Reading a nanobody interface one edit at a time: a DUF1018 domain-containing protein from Helicobacter

The target was a DUF1018 domain-containing protein from Helicobacter, and the binder was a nanobody of 113 residues. Residues were numbered sequentially along each chain shown.

Target sequence: MQKLTPIQELERKRLIAGIHIKKEELGMAEIQYRDLLWARYKVESSKELNLKDLRDFANYLGFFPKKAIQKPNEVGGATDAQIQTILKAYKVVAEDKSELGLRKFIKRIVGRLPLYLESLSLIEAQKVIIGLKKWQENKKD

Starting binder sequence: QVQLVESGGGLVQPGRSLRLSCAASGYKLRYYTTAWYRQAPGKQRELVASIDLFGTINYADSVKGRFTISRDNGKNTVYLQMNSLKPEDTAVYYCNVVSFDYWGQGTQVTVSS

Backbone model:
């Protein structure tokens, strides 16, 4: 058993809690969550992960300890209309028309890389839309 | 509740057709890249077809003109229509959502006389 420093133990607890928050936000059933853990790490519980793998799993699920717990001041997440607007606008302006390209752009605007596009907040999605509109305007000029 | 379920495999004669389905729950497939992969015994898993969130489709050269990938957003399902099947298409076919690194159990396709 590897001993963690008190700071590392607090990080571990926060990461485990954050992973479970993301599991609930993503609507994962327990069996699907366990299958994901097994497929990726060969464990059945996030509590079996070492600190390195906890950080990786949290990042994979879109939980960023300093930002993933910070909720926007709006109720609910980004709307389907906002997400569709983002996809259409990105396809028009971007040279790299890939999912990775879109995710990198979103990270640049909102400061995090969400696993699911539906997990963007209403405010975050609006910021991305505004950023895409400005990009499109700059390309025309 | 994220789940991928492949179906539609079977044993068919060369020249026949099969339609594979990949049904998802817990998220909307239209917002992600979904790919079909296949793995024949003793070989590495290979990409067959993909459809991304923008509607862009890619095929392996070996299946172009014979296979068609499509997405039904209402049923949250991605399909692989496989026409003019050949013995070399025999494999376990897997549905994968690239961003999540999720794999189903696979569905067996066997093309034999």
């Amino acid at each position: 058993m590897q001993k963690l420093t008190p700071i590392q133990e607090l990080e571990r607890k926060r990461l485990i809690a954050g992973i479970h928050i993301k599991k609930e936000e993503l609507g994962m059933a327990e069996i699907q969550y366990r299958d994901l853990l097994w497929a990726r790490y060969k464990v059945e519980s996030s509590k079996e992960l070492n600190l390195k793998d906890l950080r990786d799993f949290a990042n994979y699920l879109g939980f960023f300890p300093k930002k993933a717990i910070q909720k926007p001041n709006e109720v609910g997440g980004a709307t389907d209309a906002q997400i569709q607007t983002i996809l259409k606008a990105y396809k028009v302006v971007a040279e790299d028309k890939s999912e990775l390209g879109l995710r990198k752009f979103i990270k640049r605007i909102v400061g995090r890389l969400p696993l699911y596009l539906e997990s963007l907040s209403l405010i975050e999605a609006q910021k991305v839309i505004i950023g895409l509109k400005k990009w499109q305007e700059n390309k025309k000029d | 509740q994220v789940q991928l379920v492949e179906s539609g495999g079977g044993l068919v004669q060369p020249g026949r057709s099969l339609r594979l389905s990949c049904a998802a729950s817990g998220y909307k497939l239209r917002y992600y890249t979904t790919a079909w992969y296949r793995q024949a015994p003793g070989k590495q898993r290979e990409l067959v077809a993909s459809i991304d969130l923008f509607g862009t489709i890619n095929y392996a050269d070996s299946v172009k003109g014979r296979f068609t990938i499509s997405r039904d957003n209402g049923k949250n399902t991605v399909y692989l229509q496989m026409n003019s099947l050949k013995p070399e298409d025999t494999a376990v076919y897997y549905c994968n959502v690239v961003s999540f690194d999720y794999w189903g159990q696979g569905t067996q396709v066997t093309v034999s006389s």

Every structure and every outcome described here came from a computer prediction; nothing was measured at the bench.

The first variant carried Arg30Ser, in the first binding loop (CDR1). In the starting design, the binder's Arg30 sat beside the target's Gln84 with hardly any contact. Predicted effect on affinity, Arg30Ser: beneficial, by a plain margin, so the edit was kept and this variant became the reference. Ser30 formed a hydrogen bond with Gln84. The pose also shifted: the binder's Tyr31 gained packing against the target's Leu117, while Tyr27 lost its packing against Tyr116. A short polar side chain probably suited the glutamine better than a long charged one that found no partner.

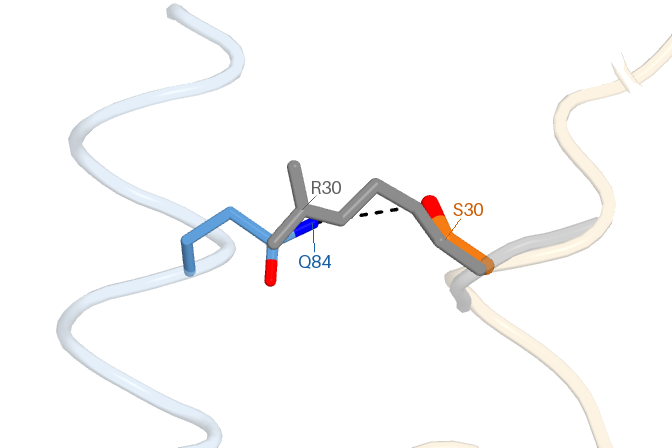
Arg30Ser, with the old binder laid onto the new pose: the old side chain is gray, the new one orange, and the target's Gln84 blue. The close-ups each come from a single predicted structure, whose polar contacts are dashed; a bond that most other predictions lack is treated as absent in the text.

The next variant combined Tyr31Val and Thr33Ile, both in CDR1. Tyr31 hydrogen-bonded to the target's Asp80 and packed against Ile83, Leu117 and Glu118. Thr33 hydrogen-bonded to the target's Glu99 through both its backbone and its side chain. Swapping in Tyr31Val and Thr33Ile was predicted to leave a far weaker binder of the target, and the reference stayed as it was. The model gave no reliable placement for either new residue, so their contacts could not be read. Both edits removed a hydroxyl facing an acidic residue, which may have contributed, but the pair could not be separated.

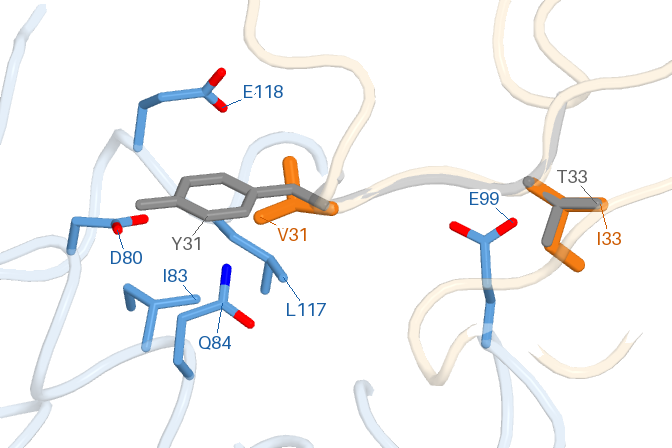
Tyr31Val and Thr33Ile, with the variant laid onto the earlier design's pose, near the target's Asp80, Ile83, Gln84, Glu99, Leu117 and Glu118.

Phe54Tyr, in the second binding loop (CDR2), was then paired with Phe100Ile in the third (CDR3). Phe54 packed against the target's Leu87, Tyr90, Lys91, Lys97, Ser98 and Leu102, with a backbone hydrogen bond to Lys91. Phe100 packed against Leu115 and Tyr116. The variant's engagement with the target was predicted to intensify, again by a plain margin, and both edits were carried forward. Tyr54 kept packing against Leu87, Lys91 and Lys97, and its side chain hydrogen-bonded to the backbone of Lys97. Ile100 still covered Leu115 and Tyr116. In the shifted pose, Gly26 gained a backbone hydrogen bond to the target's Asn73, Tyr27 regained Tyr116, and Ser99 packed against Glu99, while Ser30 lost its hydrogen bond to Gln84. The new hydroxyl at position 54 may have helped, though the two edits shared the result.

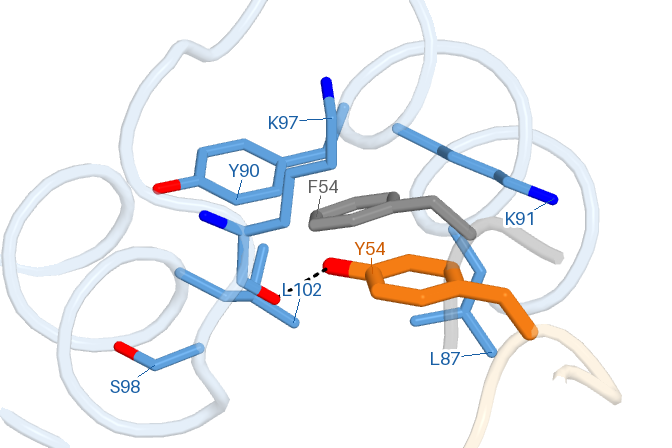
Phe54Tyr beside the target's Leu87, Tyr90, Lys91, Lys97, Ser98 and Leu102.

Tyr31Asn returned to position 31 as a single edit. The tyrosine still hydrogen-bonded to the target's Asp80 and packed against Ile83, Leu117 and Glu118. This variant was predicted to be a far weaker binder than the reference, which did not change. Asn31 had no reliable modelled placement. Asparagine is polar enough to hydrogen-bond but has no aromatic ring, so the likely loss was the ring's packing surface.

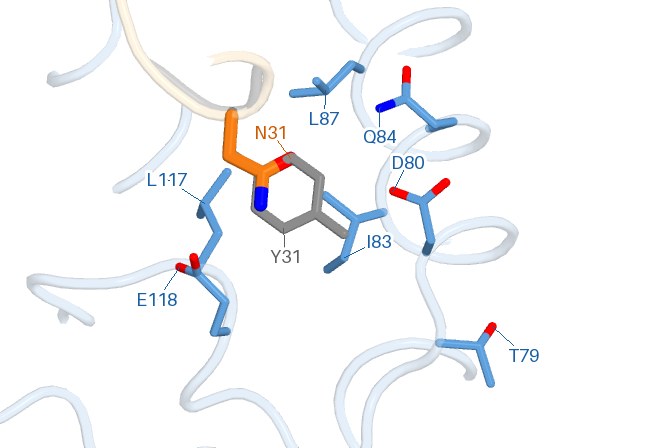
Tyr31Asn, with the variant laid onto the earlier design's pose, near the target's Thr79, Asp80, Ile83, Gln84, Leu87, Leu117 and Glu118.

Another variant joined Tyr31Ser to Tyr54Leu. Tyr31 had the contacts just described; Tyr54 packed against the target's Leu87, Lys91 and Lys97 and hydrogen-bonded to the backbone of Lys97. Predicted effect on affinity, Tyr31Ser with Tyr54Leu: strongly detrimental. The reference was retained. Neither new residue was placed reliably. Serine kept a hydroxyl without a ring, and leucine kept greasy bulk without a hydroxyl, so each edit gave up part of what tyrosine offered. Their separate costs remained unknown.

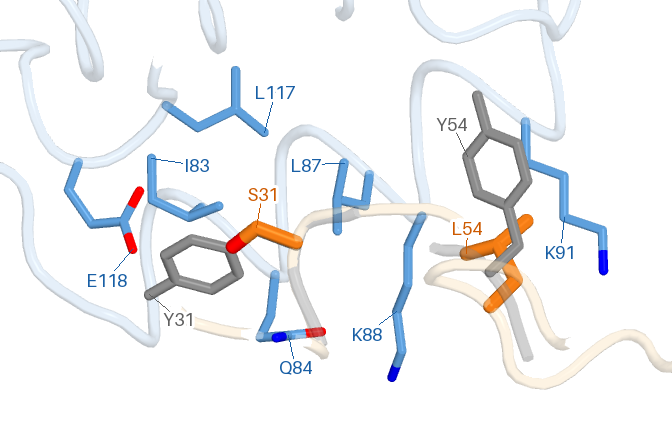
Tyr31Ser and Tyr54Leu, with the variant laid onto the earlier design's pose, near the target's Ile83, Gln84, Leu87, Lys88, Lys91, Leu117 and Glu118.

Attention moved to CDR3 with Ser99Arg and Ile100Arg. The binder's Ser99 hydrogen-bonded to and packed against the target's Glu99, and Ile100 packed against Leu115 and Tyr116. Swapping in both arginines was expected to leave a much weaker binder of the target, and neither was kept. No reliable contacts were modelled for them. An arginine at 99 would have had an acidic neighbor, but one at 100 put charge where an apolar side chain had covered a leucine and a tyrosine. That mismatch is a possible reason, not an isolated one.

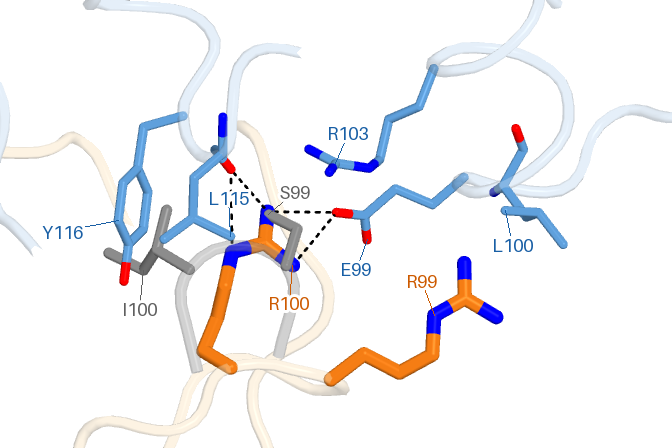
Ser99Arg and Ile100Arg near the target's Glu99, Leu100, Arg103, Leu115 and Tyr116.

Thr56Glu, in CDR2, was next combined with Ser99Thr, in CDR3. Thr56 had no steady contact with the target, while Ser99 hydrogen-bonded to and packed against Glu99. The variant's engagement with the target was predicted to intensify, by a plain margin, and it became the new reference. Glu56 formed a salt bridge with the target's Lys91. Thr99 kept the hydrogen bond to Glu99 and also packed against Trp38. Elsewhere, the binder's Leu47 gained a backbone-to-backbone hydrogen bond with Leu26. Opposite charges at 56 and an extra methyl group at 99 are both plausible contributors.

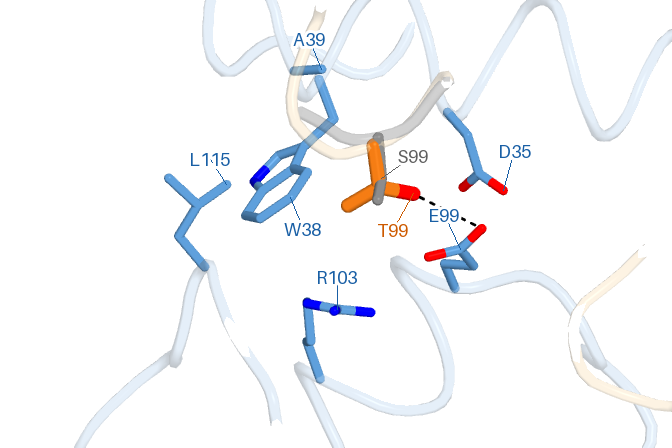
Ser99Thr, with the old binder laid onto the new pose, near the target's Asp35, Trp38, Ala39, Glu99, Arg103 and Leu115.

Tyr31Trp came together with Ser50Asp, in CDR2. Tyr31 hydrogen-bonded to the target's Asp80 and packed against Ile83, Leu117 and Glu118; Ser50 hydrogen-bonded to Gln32. The variant was predicted to be a far weaker binder than the reference, so both edits were dropped. Trp31 packed against Asp80, Ile83, Leu117 and Glu118 but did not hydrogen-bond to Asp80. Asp50 gained a salt bridge with the target's Arg14. In the shifted pose, the binder's Arg45 lost its hydrogen bonds to the backbones of Tyr60 and Phe63, and Leu47 lost its bond to Leu26. The new charge pair evidently did not make up for the other changes in the model.

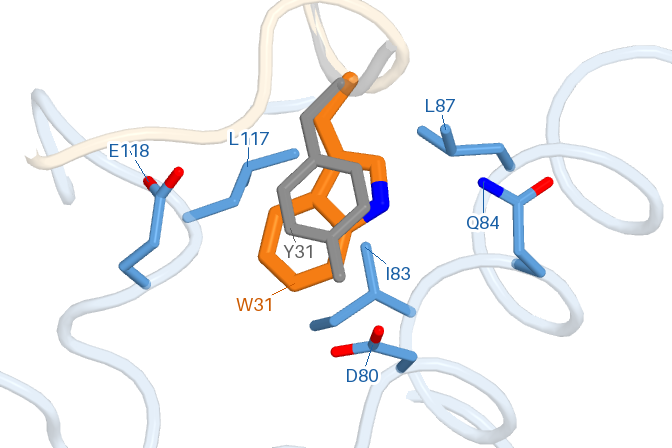
Tyr31Trp, with the old binder laid onto the new pose, near the target's Asp80, Ile83, Gln84, Leu87, Leu117 and Glu118.

Tyr31Trp appeared again, this time with Tyr102Phe in CDR3. Tyr31 had its usual contacts, and Tyr102 hydrogen-bonded to and packed against the target's Gln70. Predicted effect on affinity, Tyr31Trp with Tyr102Phe: strongly detrimental. The reference stood. Trp31 kept its packing without the hydrogen bond to Asp80, and Phe102 had no steady contact. Arg45 and Leu47 lost the same framework hydrogen bonds as before. Both edits removed a tyrosine hydroxyl, a likely but shared cause.

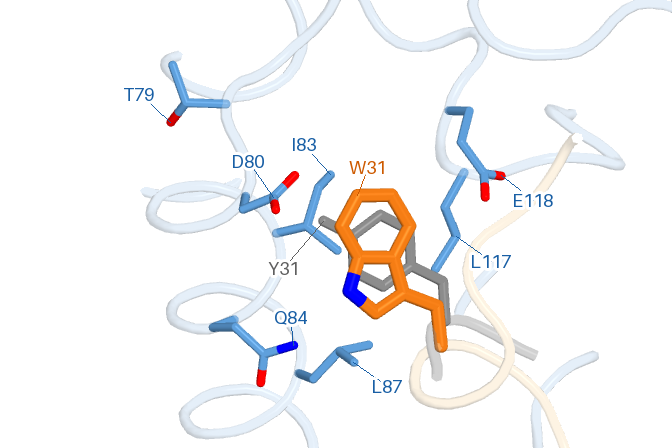
Tyr31Trp near the target's Thr79, Asp80, Ile83, Gln84, Leu87, Leu117 and Glu118.

Ser50Gly was then tried with Ile100Glu. Ser50 hydrogen-bonded to the target's Gln32, and Ile100 packed against Leu115 and Tyr116. Swapping in the two was predicted to leave a far weaker binder of the target, and the reference was unchanged. Gly50 made no steady contact. Glu100 formed a salt bridge with Arg103 and still packed against Tyr116, but no longer against Leu115. The pose shifted, and Arg45 and Leu47 again lost their framework hydrogen bonds. An acidic side chain probably covered the apolar patch less well, although the loss at position 50 may have mattered too.

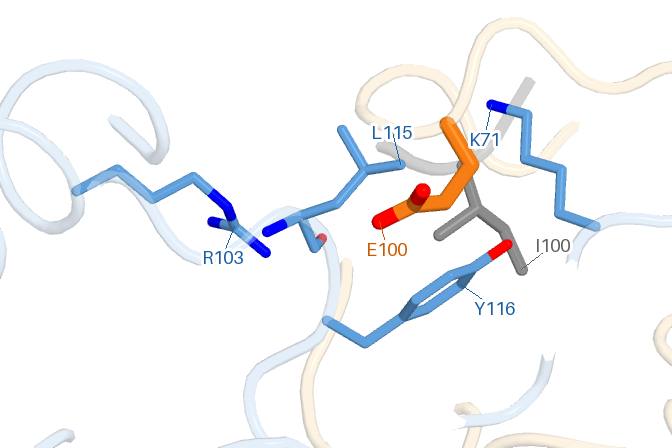
Ile100Glu near the target's Lys71, Arg103, Leu115 and Tyr116.

Gly26Asp, in CDR1, was paired with Ile100Val. Gly26 made a backbone hydrogen bond to the target's Asn73, and Ile100 packed against Leu115 and Tyr116. The variant's engagement with the target was predicted to fade sharply, and neither edit was adopted. Asp26 lost the bond to Asn73 and made only marginal contact with Lys71, Pro72 and Glu118. Val100 kept both of its partners. The binder's Val2 lost its packing against Tyr116, and hydrogen bonds from Arg45 to Phe63 and Leu47 to Leu26 disappeared. The contacts hint at position 26 as the costlier change, but do not settle it.

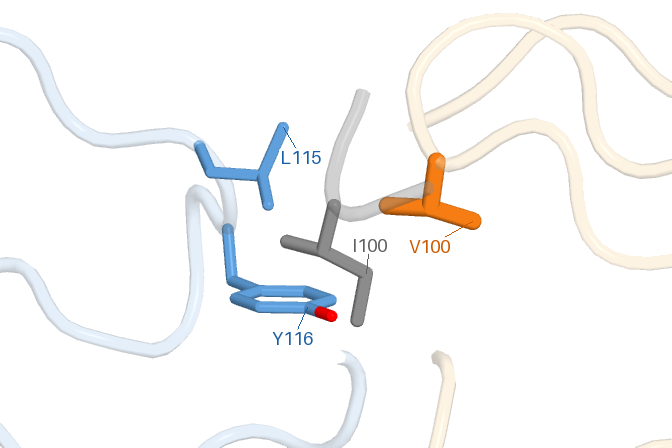
Ile100Val beside the target's Leu115 and Tyr116.

Ser30Gly was combined with Tyr54Leu. By this stage Ser30 had only marginal contact with the target's Gln84 and Leu87, while Tyr54 packed against Leu87, Lys91 and Lys97 and hydrogen-bonded to the backbone of Lys97. The variant was predicted to be a far weaker binder than the reference, which was kept. Neither replacement was placed reliably. Leucine cannot supply the side-chain hydrogen bond that tyrosine made, a reasonable suspect, though the glycine was never tested apart from it.

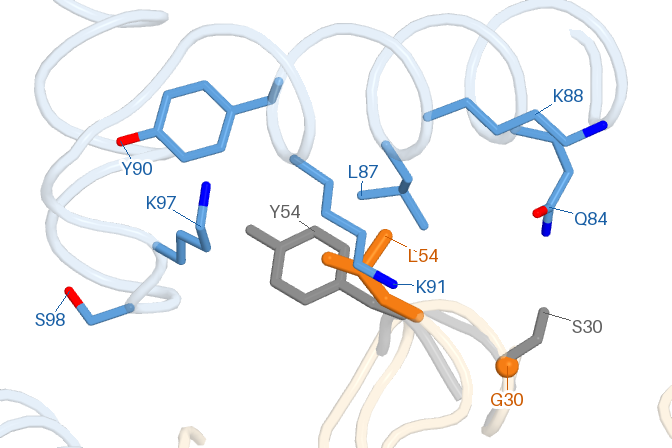
Ser30Gly and Tyr54Leu, with the variant laid onto the earlier design's pose, near the target's Gln84, Leu87, Lys88, Tyr90, Lys91, Lys97 and Ser98.

Tyr32Phe was a single edit in CDR1. Tyr32 packed against the target's Tyr116 and Glu118, and its side chain hydrogen-bonded to Glu118 and to the backbone of Leu117. Predicted effect on affinity, Tyr32Phe: strongly detrimental. The tyrosine stayed. Phe32 packed against Leu115 and Tyr116 but made neither hydrogen bond. Contacts from Val2 to Tyr116, Gly26 to Asn73 and Arg45 to Tyr60 were lost as well. Since the edit removed just a hydroxyl, that group was probably important here.

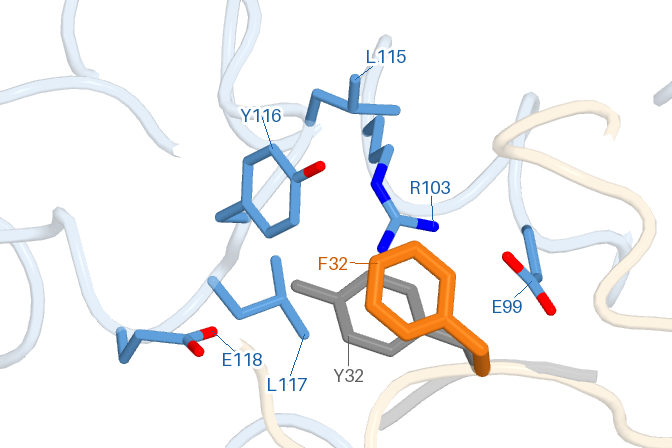
Tyr32Phe near the target's Glu99, Arg103, Leu115, Tyr116, Leu117 and Glu118.

Tyr54Thr tested position 54 alone. Tyr54 had the same packing and hydrogen bond as in the earlier pairings. Swapping in Tyr54Thr was predicted to leave a far weaker binder of the target, and the reference held. Thr54 packed against Lys91 alone, losing Leu87 and Lys97. The pose shifted, and Arg45 lost its hydrogen bonds to Tyr60 and Phe63. Threonine has a hydroxyl but little bulk, so it probably could not span the same surface.

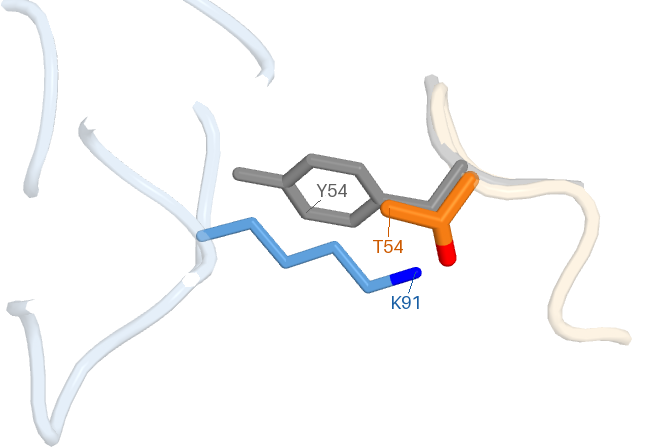
Tyr54Thr, with the old binder laid onto the new pose, beside the target's Lys91.

Tyr31Trp was also examined by itself, replacing the tyrosine that hydrogen-bonded to Asp80 and packed against Ile83, Leu117 and Glu118. The variant's engagement with the target was predicted to fade sharply, and Tyr31 was retained. Trp31 packed against Asp80, Ile83, Leu117 and Glu118, again without the hydrogen bond. Gly26 lost Asn73, and Arg45 lost Tyr60 and Phe63. A larger ring without tyrosine's hydroxyl was a likely poor substitute, and this edit alone could account for much of the loss in both earlier tryptophan pairings.

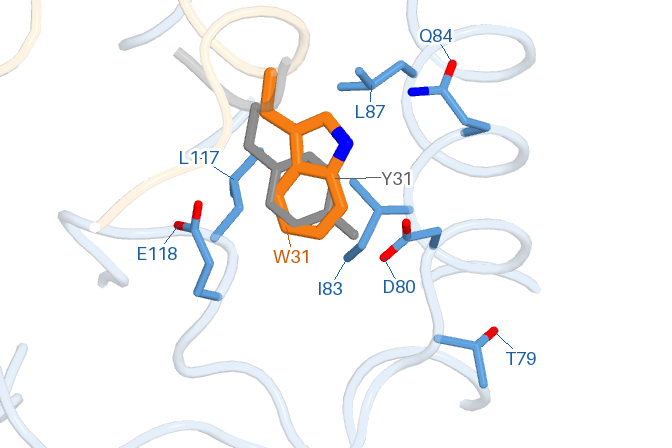
Tyr31Trp as a single edit, near the target's Thr79, Asp80, Ile83, Gln84, Leu87, Leu117 and Glu118.

The overall best design therefore carried Arg30Ser, Phe54Tyr, Thr56Glu, Ser99Thr and Phe100Ile. It was predicted to bind far better than the starting design, with moderate confidence in its modelled interface.

Final binder sequence: QVQLVESGGGLVQPGRSLRLSCAASGYKLSYYTTAWYRQAPGKQRELVASIDLYGEINYADSVKGRFTISRDNGKNTVYLQMNSLKPEDTAVYYCNVVTIDYWGQGTQVTVSS

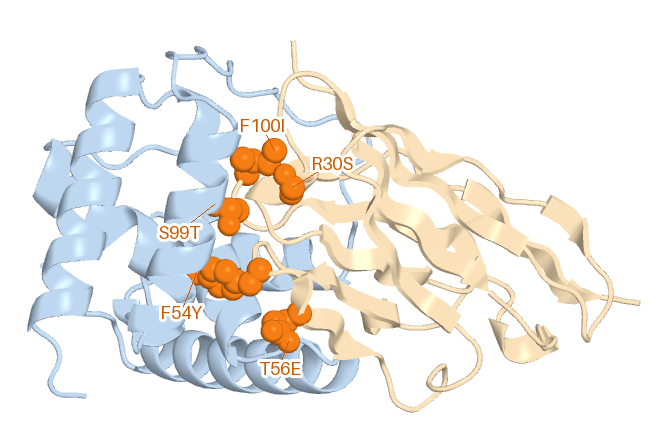
The whole final complex, with the target pale blue, the binder pale orange, and the side chains that differ from the start shown as orange spheres.

What did this target want from a binder? The predictions most clearly favored tyrosine at positions 31, 32 and 54. At 31, asparagine and tryptophan each failed alone, which suggests that both the ring and the hydroxyl mattered. At 32, removing the hydroxyl was enough to cause a large predicted loss. At 54, threonine failed alone and leucine failed in two pairings; tyrosine replaced phenylalanine in a favorable pair, so its own benefit over phenylalanine was not isolated.

In CDR3, the predictions favored a small side chain with a hydroxyl at 99, facing the target's Glu99, and a compact apolar one at 100, against Leu115 and Tyr116. Threonine and isoleucine each arrived in favorable pairs. Charged replacements at 100 appeared only in losing pairs, as did valine, even though it kept the same contacts, so the case for isoleucine over valine remained open.

Serine at 30 was favored over arginine on its own evidence, although its hydrogen bond did not persist. Glutamate at 56 offered a sensible charge match for Lys91, with its credit shared. Gly26, Ser50 and Tyr102 were changed only within losing pairs, so keeping them is the cautious choice. The main things to avoid were trimming the tyrosines, trading their hydroxyls for bulk, and placing charge against the Leu115 and Tyr116 patch. A new salt bridge, as at positions 50 and 100, was no guarantee of a better predicted binder.